# A minibinder against a Bacteroidales ECF sigma factor

The surface this binder covers is largely helical, a patch of leucine, valine, isoleucine and phenylalanine side chains interspersed with arginine, lysine and aspartate. It belongs to an RNA polymerase sigma-70 factor of the ECF subfamily from Bacteroidales, and the sequence used may represent one domain of the protein. All structures and binding outcomes here are computed predictions, with no affinity measurements behind them.

Target sequence: MDLQQFEIKILPLKNKIYRLAKALLNNTNEAEDAVQDIYLKLWSSRKELEKAENLTALTLQIARNHCIDRIRSRNRVQFSDLIDNDESFSSEPSPYEQTEQKDLVKNVKQLISELPEQQRIVIHLRDVEGLEMDEIAAITGMTENAIKVYLSRARQSIRKSFLGK

Starting binder, 80 residues: MSREGLEALRRVAERARERLDSASDEEIAEFKEEFKEAVRDDPDLAFLIRVLLYGGPTSAREALREVVMAVEIYLREEEQ

Predicted structure:
């Protein structure tokens, strides 16, 4: 597969890659940087992409793995640079601590960002991207039963927070 | 969302508001499909509606009341 064929196959997936990166990294600048790194990884894997039975699933698997690696690497650097800080993850503001949330859609997106990682990726892939259970399993390495459990938990958490319960 | 999409969504919400307390199970299933169709071209609203429809141990009727509420808030925001 040459560069032109690669771009034709991957260009339609660029927005899906970005949305997944933003959902996992929770930061616009980091997501943009990650997309460029993901493009390089996809180019390196172009022979496998050419043979893939499901190009979208393999592409998003590579993208997800890269984003997870960025999260883990960033946490190690921050931890090694700081004195022990047990409370860094418990101090995130909740949606109910926001003083003025006027946009229904913006409120829901904030609630997604506060989900645990496994719940966040599963609800994104199923309810935002519309992928089927077998595609999500291929992307995440989870069983379909685990996906169903995480999806049910994620939806319930968002619904409860949205309704103020 | 297009003006035509917003108008279609408004009509479904108004009918649901009037009918939902007395609707049969068949009418409730039809409302679920109508809402999903009306928001198909707005990914963010479609996401919220799916969370409300499928995100709890609630009856389909209760889930649709929550959808109507969310749609009415959305429509007021679009009018401003």
């Amino acid at each position: 597969m040459d560069l032109q064929q690669f771009e034709i196959k991957i260009l339609p997936l660029k927005n899906k890659i970005y949305r997944l990166a933003k959902a996992l990294l929770n930061n616009t600048n980091e997501a943009e940087d990650a997309v460029q790194d993901i493009y390089l990884k996809l180019w390196s894997s172009r022979k496998e992409l050419e043979k893939a039975e499901n190009l979208t699933a393999l592409t998003l698997q590579i993208a997800r793995n890269h984003c997870i690696d960025r999260i883990r690497s960033r946490n190690r650097v921050q931890f090694s640079d700081l004195i022990d800080n047990d409370e860094s993850f418990s101090s995130e503001p909740s949606p109910y601590e926001q003083t003025e949330q006027k946009d229904l859609v913006k409120n829901v997106k904030q609630l997604i960002s506060e989900l645990p990682e496994q719940q966040r990726i599963v609800i994104h892939l199923r309810d935002v991207e519309g992928l089927e259970m077998d595609e999500i399993a291929a992307i995440t390495g989870m069983t379909e039963n685990a996906i169903k459990v995480y999806l049910s938990r994620a939806r319930q958490s968002i619904r409860k927070s949205f309704l103020g319960k | 969302m297009s003006r035509e999409g917003l108008e279609a969504l408004r009509r479904v919400a108004e009918r649901a508001r009037e009918r939902l307390d007395s609707a049969s199970d068949e009418e409730i299933a039809e409302f679920k499909e109508e809402f999903k169709e009306a928001v198909r071209d707005d990914p963010d609203l479609a996401f919220l509606i799916r969370v409300l429809l499928y995100g709890g141990p609630t009856s389909a009727r209760e889930a649709l009341r929550e959808v109507v509420m969310a749609v009415e808030i959305y429509l007021r925001e679009e009018e401003q």

In the starting model, binder helix 3 lies across the patch. Its Phe47 sits among target Val108, Ile112, Ile123, Asp127 and Val128, its Leu48 meets target Leu104, Val108 and Phe162, and its Val51 faces target Arg155, Ile158 and Arg159. Binder helix 4 runs alongside, reaching target Arg159 and Leu163 through Glu66, and target Asp103 and Leu104 through Glu77.

Each round makes one change to the template, meaning the best design so far, and is judged against it.

## Helix 3 and the target's charged side chains

Round 1 changes binder Val51 to Ala, and the predicted effect on binding is strongly positive. The valine in helix 3 packs against target Arg155, Ile158 and Arg159, while alanine keeps Arg155 and Ile158 and lets go of Arg159.

The neighbours adjust as well. Binder Leu52 picks up target Arg159 and Leu163, binder Phe47 trades target Val108 for His124, and binder Tyr54 eases away from target Arg155. A plausible reading is that valine is too bulky here and that a lone methyl group lets the helix seat better. Alanine also favors helical structure more than valine does. The Ala51 design becomes the template.

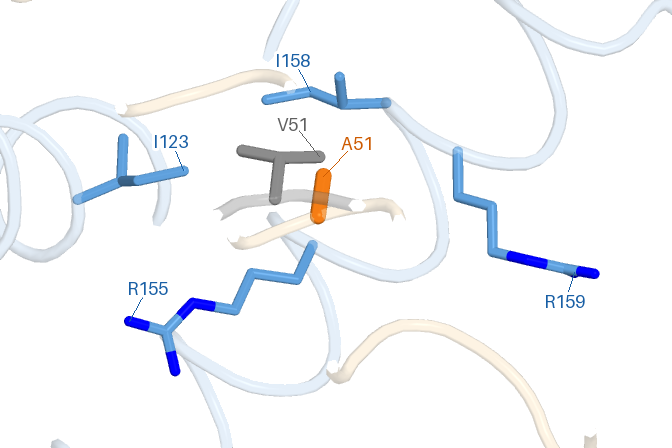
Binder Val51 to Ala beside target Ile123, Arg155, Ile158 and Arg159, with the old side chain gray, the new one orange and the target's residues blue. Throughout, dashed lines are the polar contacts of just the one model drawn; only those that persist from model to model count as bonds in the text.

Round 2, binder Arg50 to Phe, is predicted to be neutral. This helix 3 arginine forms a salt bridge with target Asp127 but also lies near the like charge of target Arg155. Phenylalanine still rests against Asp127, with neither the attraction nor the repulsion, so the two may roughly cancel. New contacts elsewhere, including binder Met69 with target Phe162, bring no net gain. The template keeps Arg50.

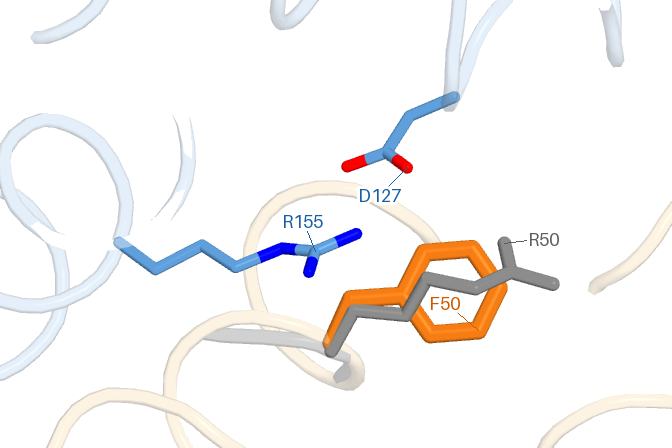
Binder Arg50 to Phe, shown with target Asp127 and Arg155.

In round 3, binder Asp44 to Ala leaves predicted binding about where it was. The aspartate, early in helix 3, lies against target Val105 and Lys109 and pairs with the lysine's charge. Alanine gives up that salt bridge, keeps both packing partners and adds target Val108. Either the ion pair is worth little, as is common near solvent, or the added nonpolar contact makes up for it. Asp44 stays.

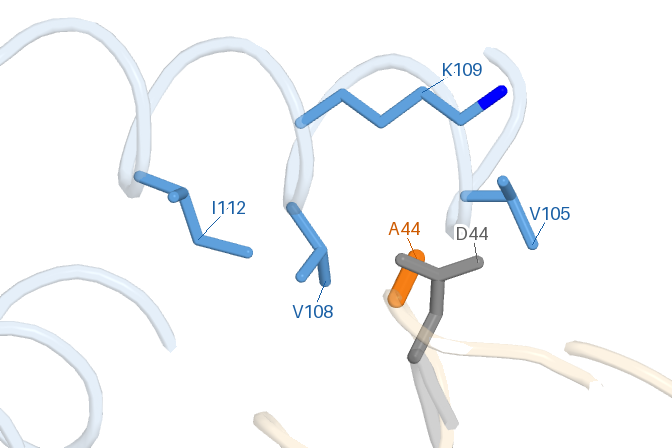
Binder Asp44 to Ala among target Val105, Val108, Lys109 and Ile112.

## Around target Leu104 and Arg159

Round 4 takes binder Tyr74 to Asp, which is predicted to weaken binding greatly. From helix 4, the tyrosine covers target Leu104 and Val105. The aspartate variant cannot be placed on the target with confidence, so its contacts are unknown. Replacing a broad ring with a short carboxylate probably uncovers these nonpolar residues and leaves a charge poorly compensated beside them. The template retains Tyr74.

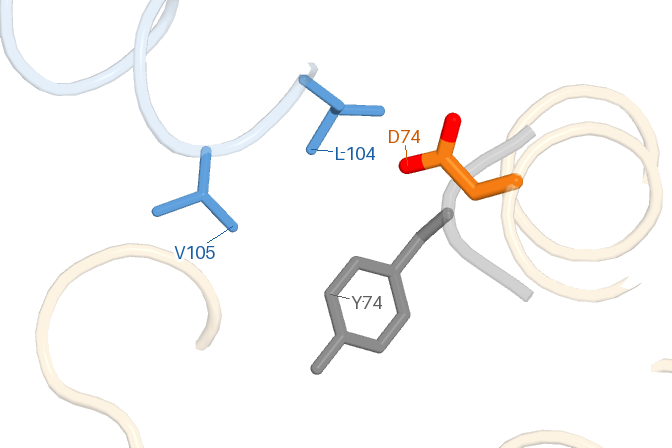
Binder Tyr74 to Asp near target Leu104 and Val105, with the variant superimposed on the template's pose.

Binder Pro57 to Ser, in round 5, has no appreciable predicted effect. The proline sits in the loop after helix 3 and only grazes target Arg159, and serine makes no consistent contact with the target. The position appears too peripheral for this swap to matter, and Pro57 remains.

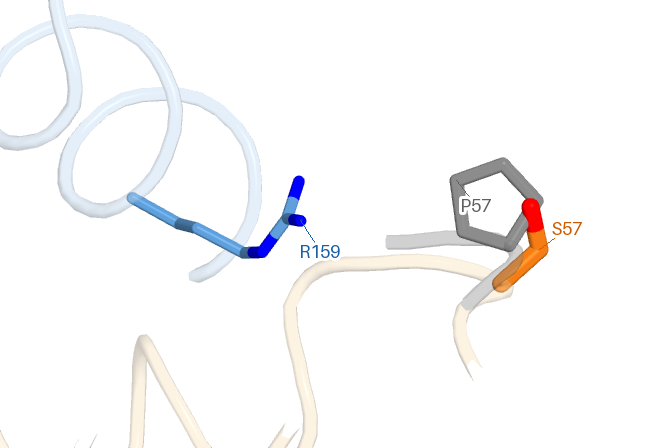
Binder Pro57 to Ser, with target Arg159.

Round 6 changes binder Leu45 to Pro, and the result is expected to be a much weaker binder. The leucine has only a glancing contact with target Leu104, and the proline variant yields no reliable bound model. Losing so slight a contact hardly explains the outcome. More likely, proline, which lacks a backbone NH and restricts the chain's geometry, distorts helix 3 just ahead of residues 47 and 48. Leu45 is kept.

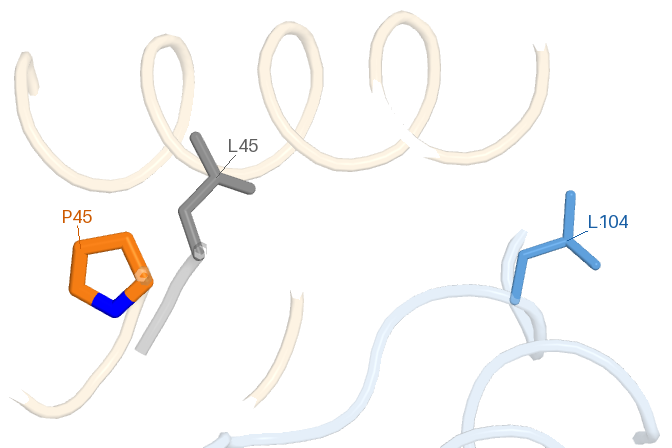
Binder Leu45 to Pro next to target Leu104.

## Facing the target's Arg155 to Leu163 stretch

In round 7, binder Ala51 to Gln is predicted to be strongly deleterious. Alanine fits against target Arg155 and Ile158, whereas glutamine leaves the binder's placement uncertain. A longer side chain with an amide needs both room and hydrogen-bond partners, and this spot may offer neither. The change is dropped.

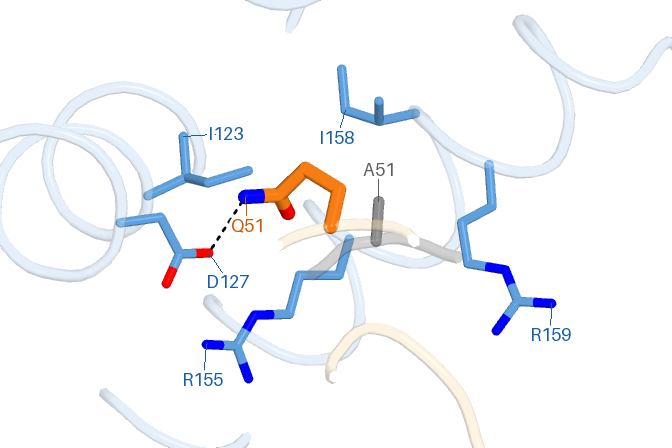
Binder Ala51 to Gln, surrounded by target Ile123, Asp127, Arg155, Ile158 and Arg159.

Round 8 tries binder Ala51 to Asp, and this is expected to hurt binding badly. With target Arg155 and Arg159 nearby, a negative charge might look complementary, yet no dependable complex emerges. The alanine also touches target Ile158, so an aspartate would probably be crowded against nonpolar atoms and stripped of water. Nearby opposite charges do not guarantee a usable salt bridge. Ala51 stays.

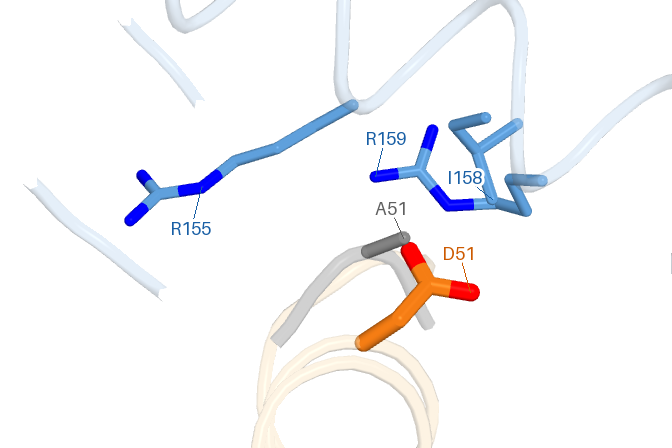
Binder Ala51 to Asp, shown with target Arg155, Ile158 and Arg159.

For round 9, binder Tyr54 to Gln, the predicted effect is negative. The tyrosine, at the end of helix 3, only brushes target Arg155 in this template. Glutamine packs against that arginine and hydrogen-bonds to it, so the contacts alone do not explain the decline. An exposed hydrogen bond competes with water and may be worth less than a ring at this position. Tyr54 is retained.

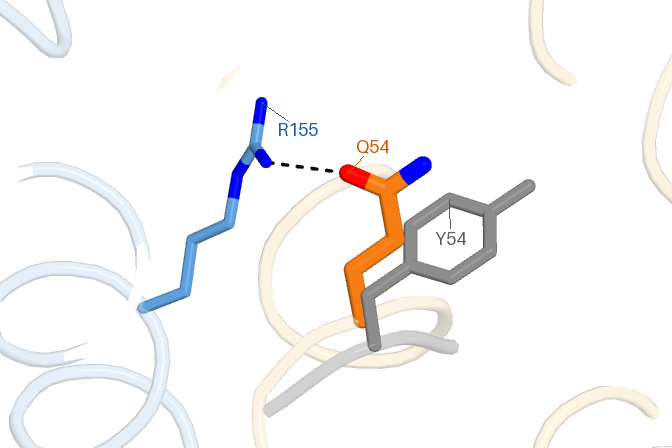
Binder Tyr54 to Gln beside target Arg155.

Round 10 changes binder Leu52 to Val and is predicted to weaken binding sharply. Leucine reaches from helix 3 to target Arg159, Phe162 and Leu163, while valine holds only Leu163. Binder Asp44, Phe47 and Leu48 also lose target Val105, His124 and Leu104, respectively, despite gains elsewhere such as a salt bridge from binder Glu66 to target Lys165. Valine branches right next to the backbone, which may disturb how the helix sits. The template keeps Leu52.

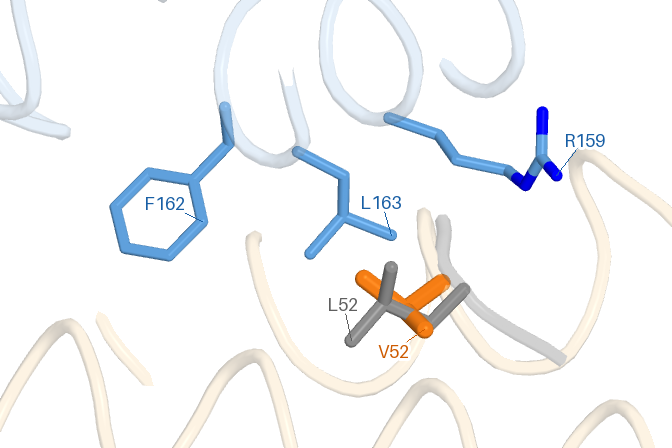
Binder Leu52 to Val facing target Arg159, Phe162 and Leu163.

With binder Ala51 to Lys in round 11, the design is expected to be a far weaker binder. The alanine's close fit to target Arg155 and Ile158 gives way to a model with no trustworthy placement. Lysine would bring a positive charge between target arginines, but neutral glutamine and negative aspartate fare poorly too, which points to size as the shared problem. Ala51 remains.

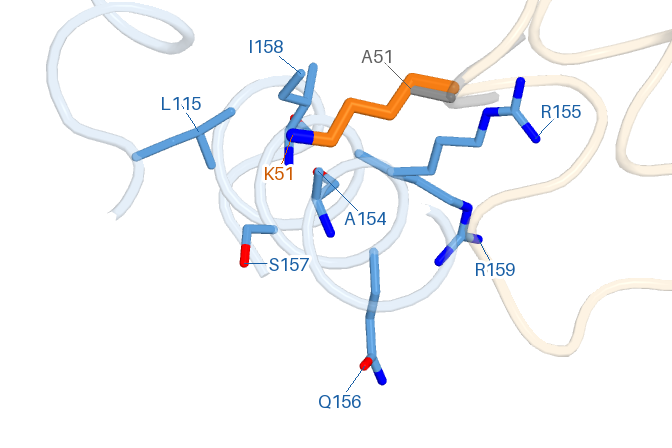
Binder Ala51 to Lys, with the variant overlaid on the template's pose, near target Leu115, Ala154, Arg155, Gln156, Ser157, Ile158 and Arg159.

## The nonpolar patch from target Leu104 to Val128

Round 12, binder Leu48 to Lys, has a large negative predicted effect. This helix 3 leucine nestles among target Leu104, Val108 and Phe162, and the lysine variant has no convincing bound arrangement. Those partners are all nonpolar, so the likely cost is burying a charge with nothing to balance it. Leu48 is kept.

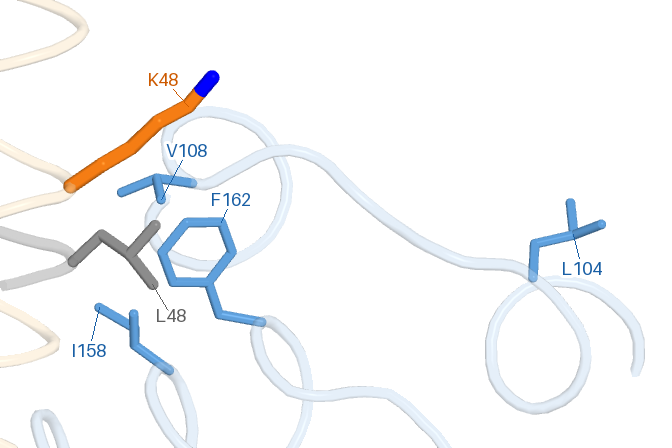
Binder Leu48 to Lys among target Leu104, Val108, Ile158 and Phe162.

Round 13 changes binder Phe47 to Glu, which is predicted to strengthen binding. The phenylalanine in helix 3 touches target Ile112, Ile123, His124, Asp127 and Val128. Glutamate keeps Ile112, Ile123 and Val128 and withdraws from the polar His124 and Asp127. Meanwhile binder Tyr54 settles against target Arg155, and binder Asp44 loses its salt bridge to target Lys109.

The new carboxylate forms no salt bridge, so the contacts give no reason to credit its charge. Perhaps the ring is too large for the site, and glutamate's methylene groups provide enough packing with less crowding. Glu47 joins Ala51 in the template.

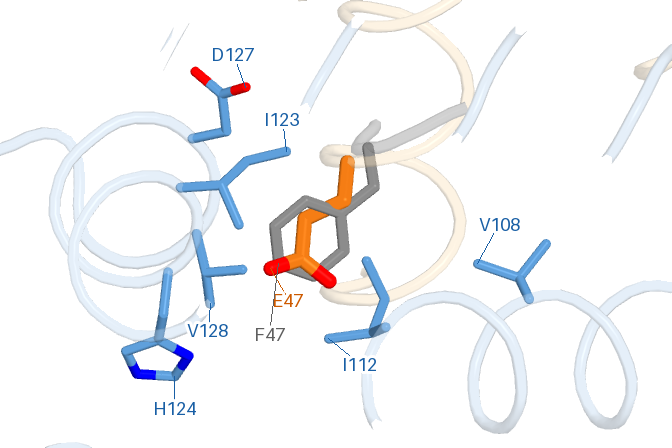
Binder Phe47 to Glu, with target Val108, Ile112, Ile123, His124, Asp127 and Val128.

In round 14, binder Glu47 to Ile is expected to help binding. Isoleucine meets the same target residues as glutamate, Ile112, Ile123 and Val128, and the salt bridge between binder Asp44 and target Lys109 returns. Since round 3 suggests that this bridge is dispensable, the likelier benefit is a better chemical match. Isoleucine is less bulky than phenylalanine and puts no charge against these aliphatic partners or near target Asp127. The template now carries Ile47 and Ala51.

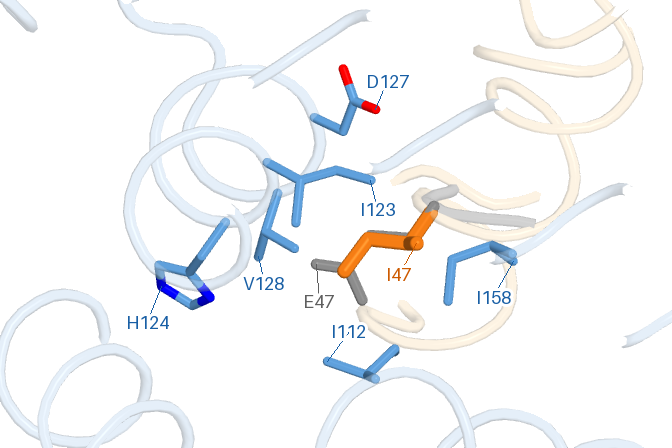
Binder Glu47 to Ile, with target Ile112, Ile123, His124, Asp127, Val128 and Ile158.

## Along the target's C-terminal helix

Round 15 takes binder Glu66 to Val and is predicted to be neutral. The helix 4 glutamate forms a salt bridge with target Arg159 and leans on target Leu163. Valine preserves only the Leu163 contact, and binder Leu52 loses its own contact with that residue. As at positions 44 and 50, an ion pair appears to be replaceable by a nonpolar side chain. Glu66 stays.

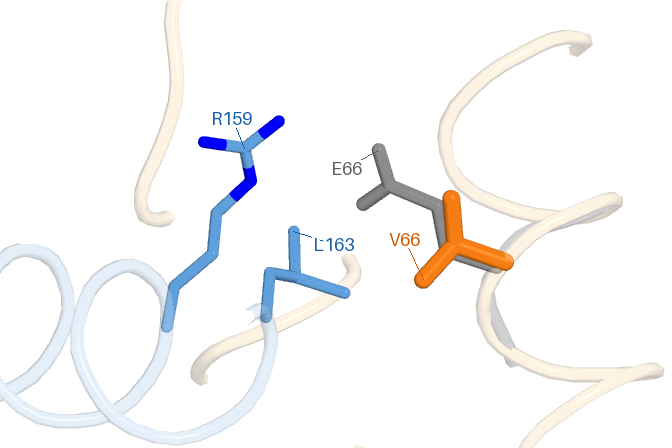
Binder Glu66 to Val beside target Arg159 and Leu163.

Binder Ala51 to Tyr, in round 16, is predicted to be highly deleterious. Where alanine tucks against target Arg155 and Ile158, tyrosine leaves no well-defined complex. Aromatic rings often stack well on arginine, but only if there is space, and every larger residue tried here suggests there is little. The template keeps Ala51.

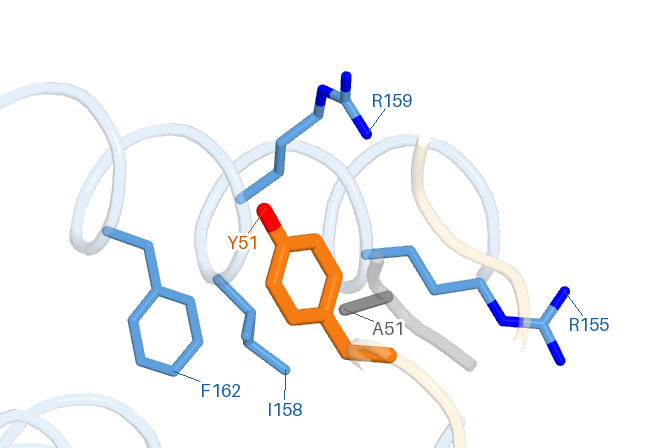
Binder Ala51 to Tyr near target Arg155, Ile158, Arg159 and Phe162.

Round 17 changes binder Tyr54 to His, with essentially no predicted effect on binding. Both side chains pack against target Arg155. Set beside the glutamine result, obtained on an earlier template, this suggests that a flat ring suits the position and that the tyrosine hydroxyl is not needed. Tyr54 remains.

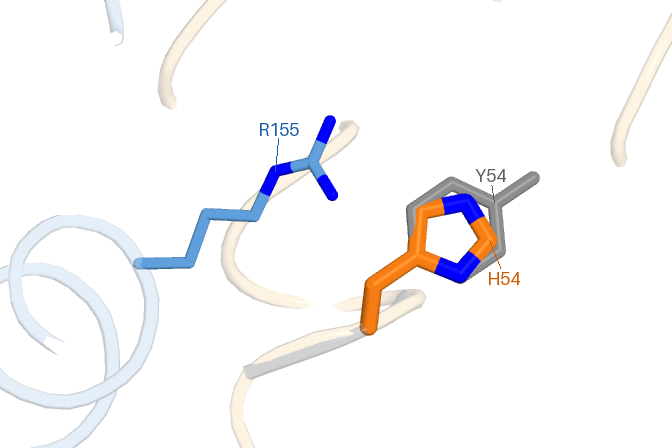
Binder Tyr54 to His against target Arg155.

In round 18, binder Leu52 to Ser is expected neither to help nor to hurt. Leucine packs on target Arg159, Phe162 and Leu163, whereas serine only skims Leu163. The interface shifts around it: binder Ile73 moves from target Leu104 to Phe162, and binder Asp44 from target Val105 to Ile112. Binder Leu48 loses target Leu104, and binder Glu66 gains a salt bridge to target Lys165.

Serine gives up more direct contact than valine does in round 10, so lost packing alone cannot explain the valine result. Valine's branched shape may be responsible, or the intervening changes at position 47 may make the template more tolerant. The contacts do not settle the question, and Leu52 is kept.

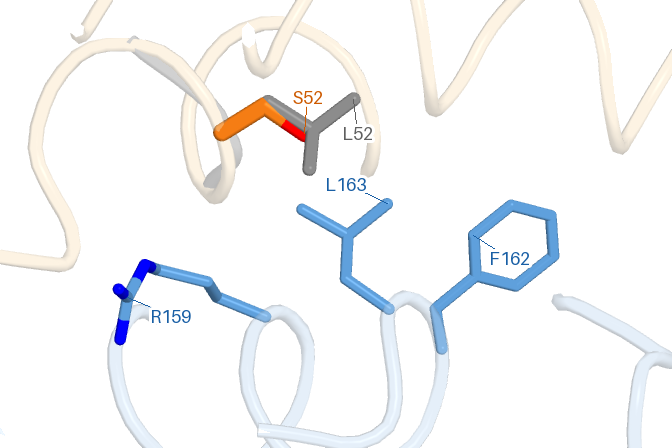
Binder Leu52 to Ser facing target Arg159, Phe162 and Leu163.

## The complex as a whole

The best design is the template from round 14, which differs from the start by Val51 to Ala and Phe47 to Ile. It is predicted to bind much more strongly than the starting design, and its interface is modelled with confidence.

Final binder sequence: MSREGLEALRRVAERARERLDSASDEEIAEFKEEFKEAVRDDPDLAILIRALLYGGPTSAREALREVVMAVEIYLREEEQ

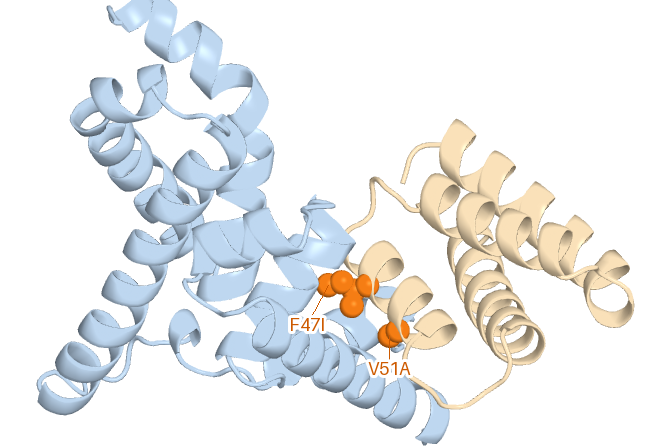
The whole final complex, with the target pale blue, the binder pale orange and the side chains that differ from the start as orange spheres.

## What this target wants from a binder

The predictions favor a helix that sits close to the nonpolar patch, with side chains sized to fit. Binder position 51, facing target Arg155 and Ile158, does best with alanine, and every larger residue tried is much worse, whatever its charge. Position 47 favors a medium aliphatic residue against target Ile112, Ile123 and Val128, with isoleucine ahead of glutamate and glutamate ahead of phenylalanine. Leu48 and Tyr74 appear to supply important nonpolar cover, the first over target Leu104, Val108 and Phe162 and the second around target Val105.

Toward the edges, the models prefer a ring at binder position 54 beside target Arg155, and accept leucine or serine at 52. Serine is tolerated at loop position 57. The salt bridges from binder positions 44, 50 and 66 can each be exchanged singly at little predicted cost.

The changes the predictions disfavor are added bulk at 51, lysine at 48, aspartate at 74, proline at 45 in helix 3 and, on the template where each is tried, valine at 52 and glutamine at 54. Overall, predicted binding to this target seems to depend more on uncrowded nonpolar fit than on added polar contacts.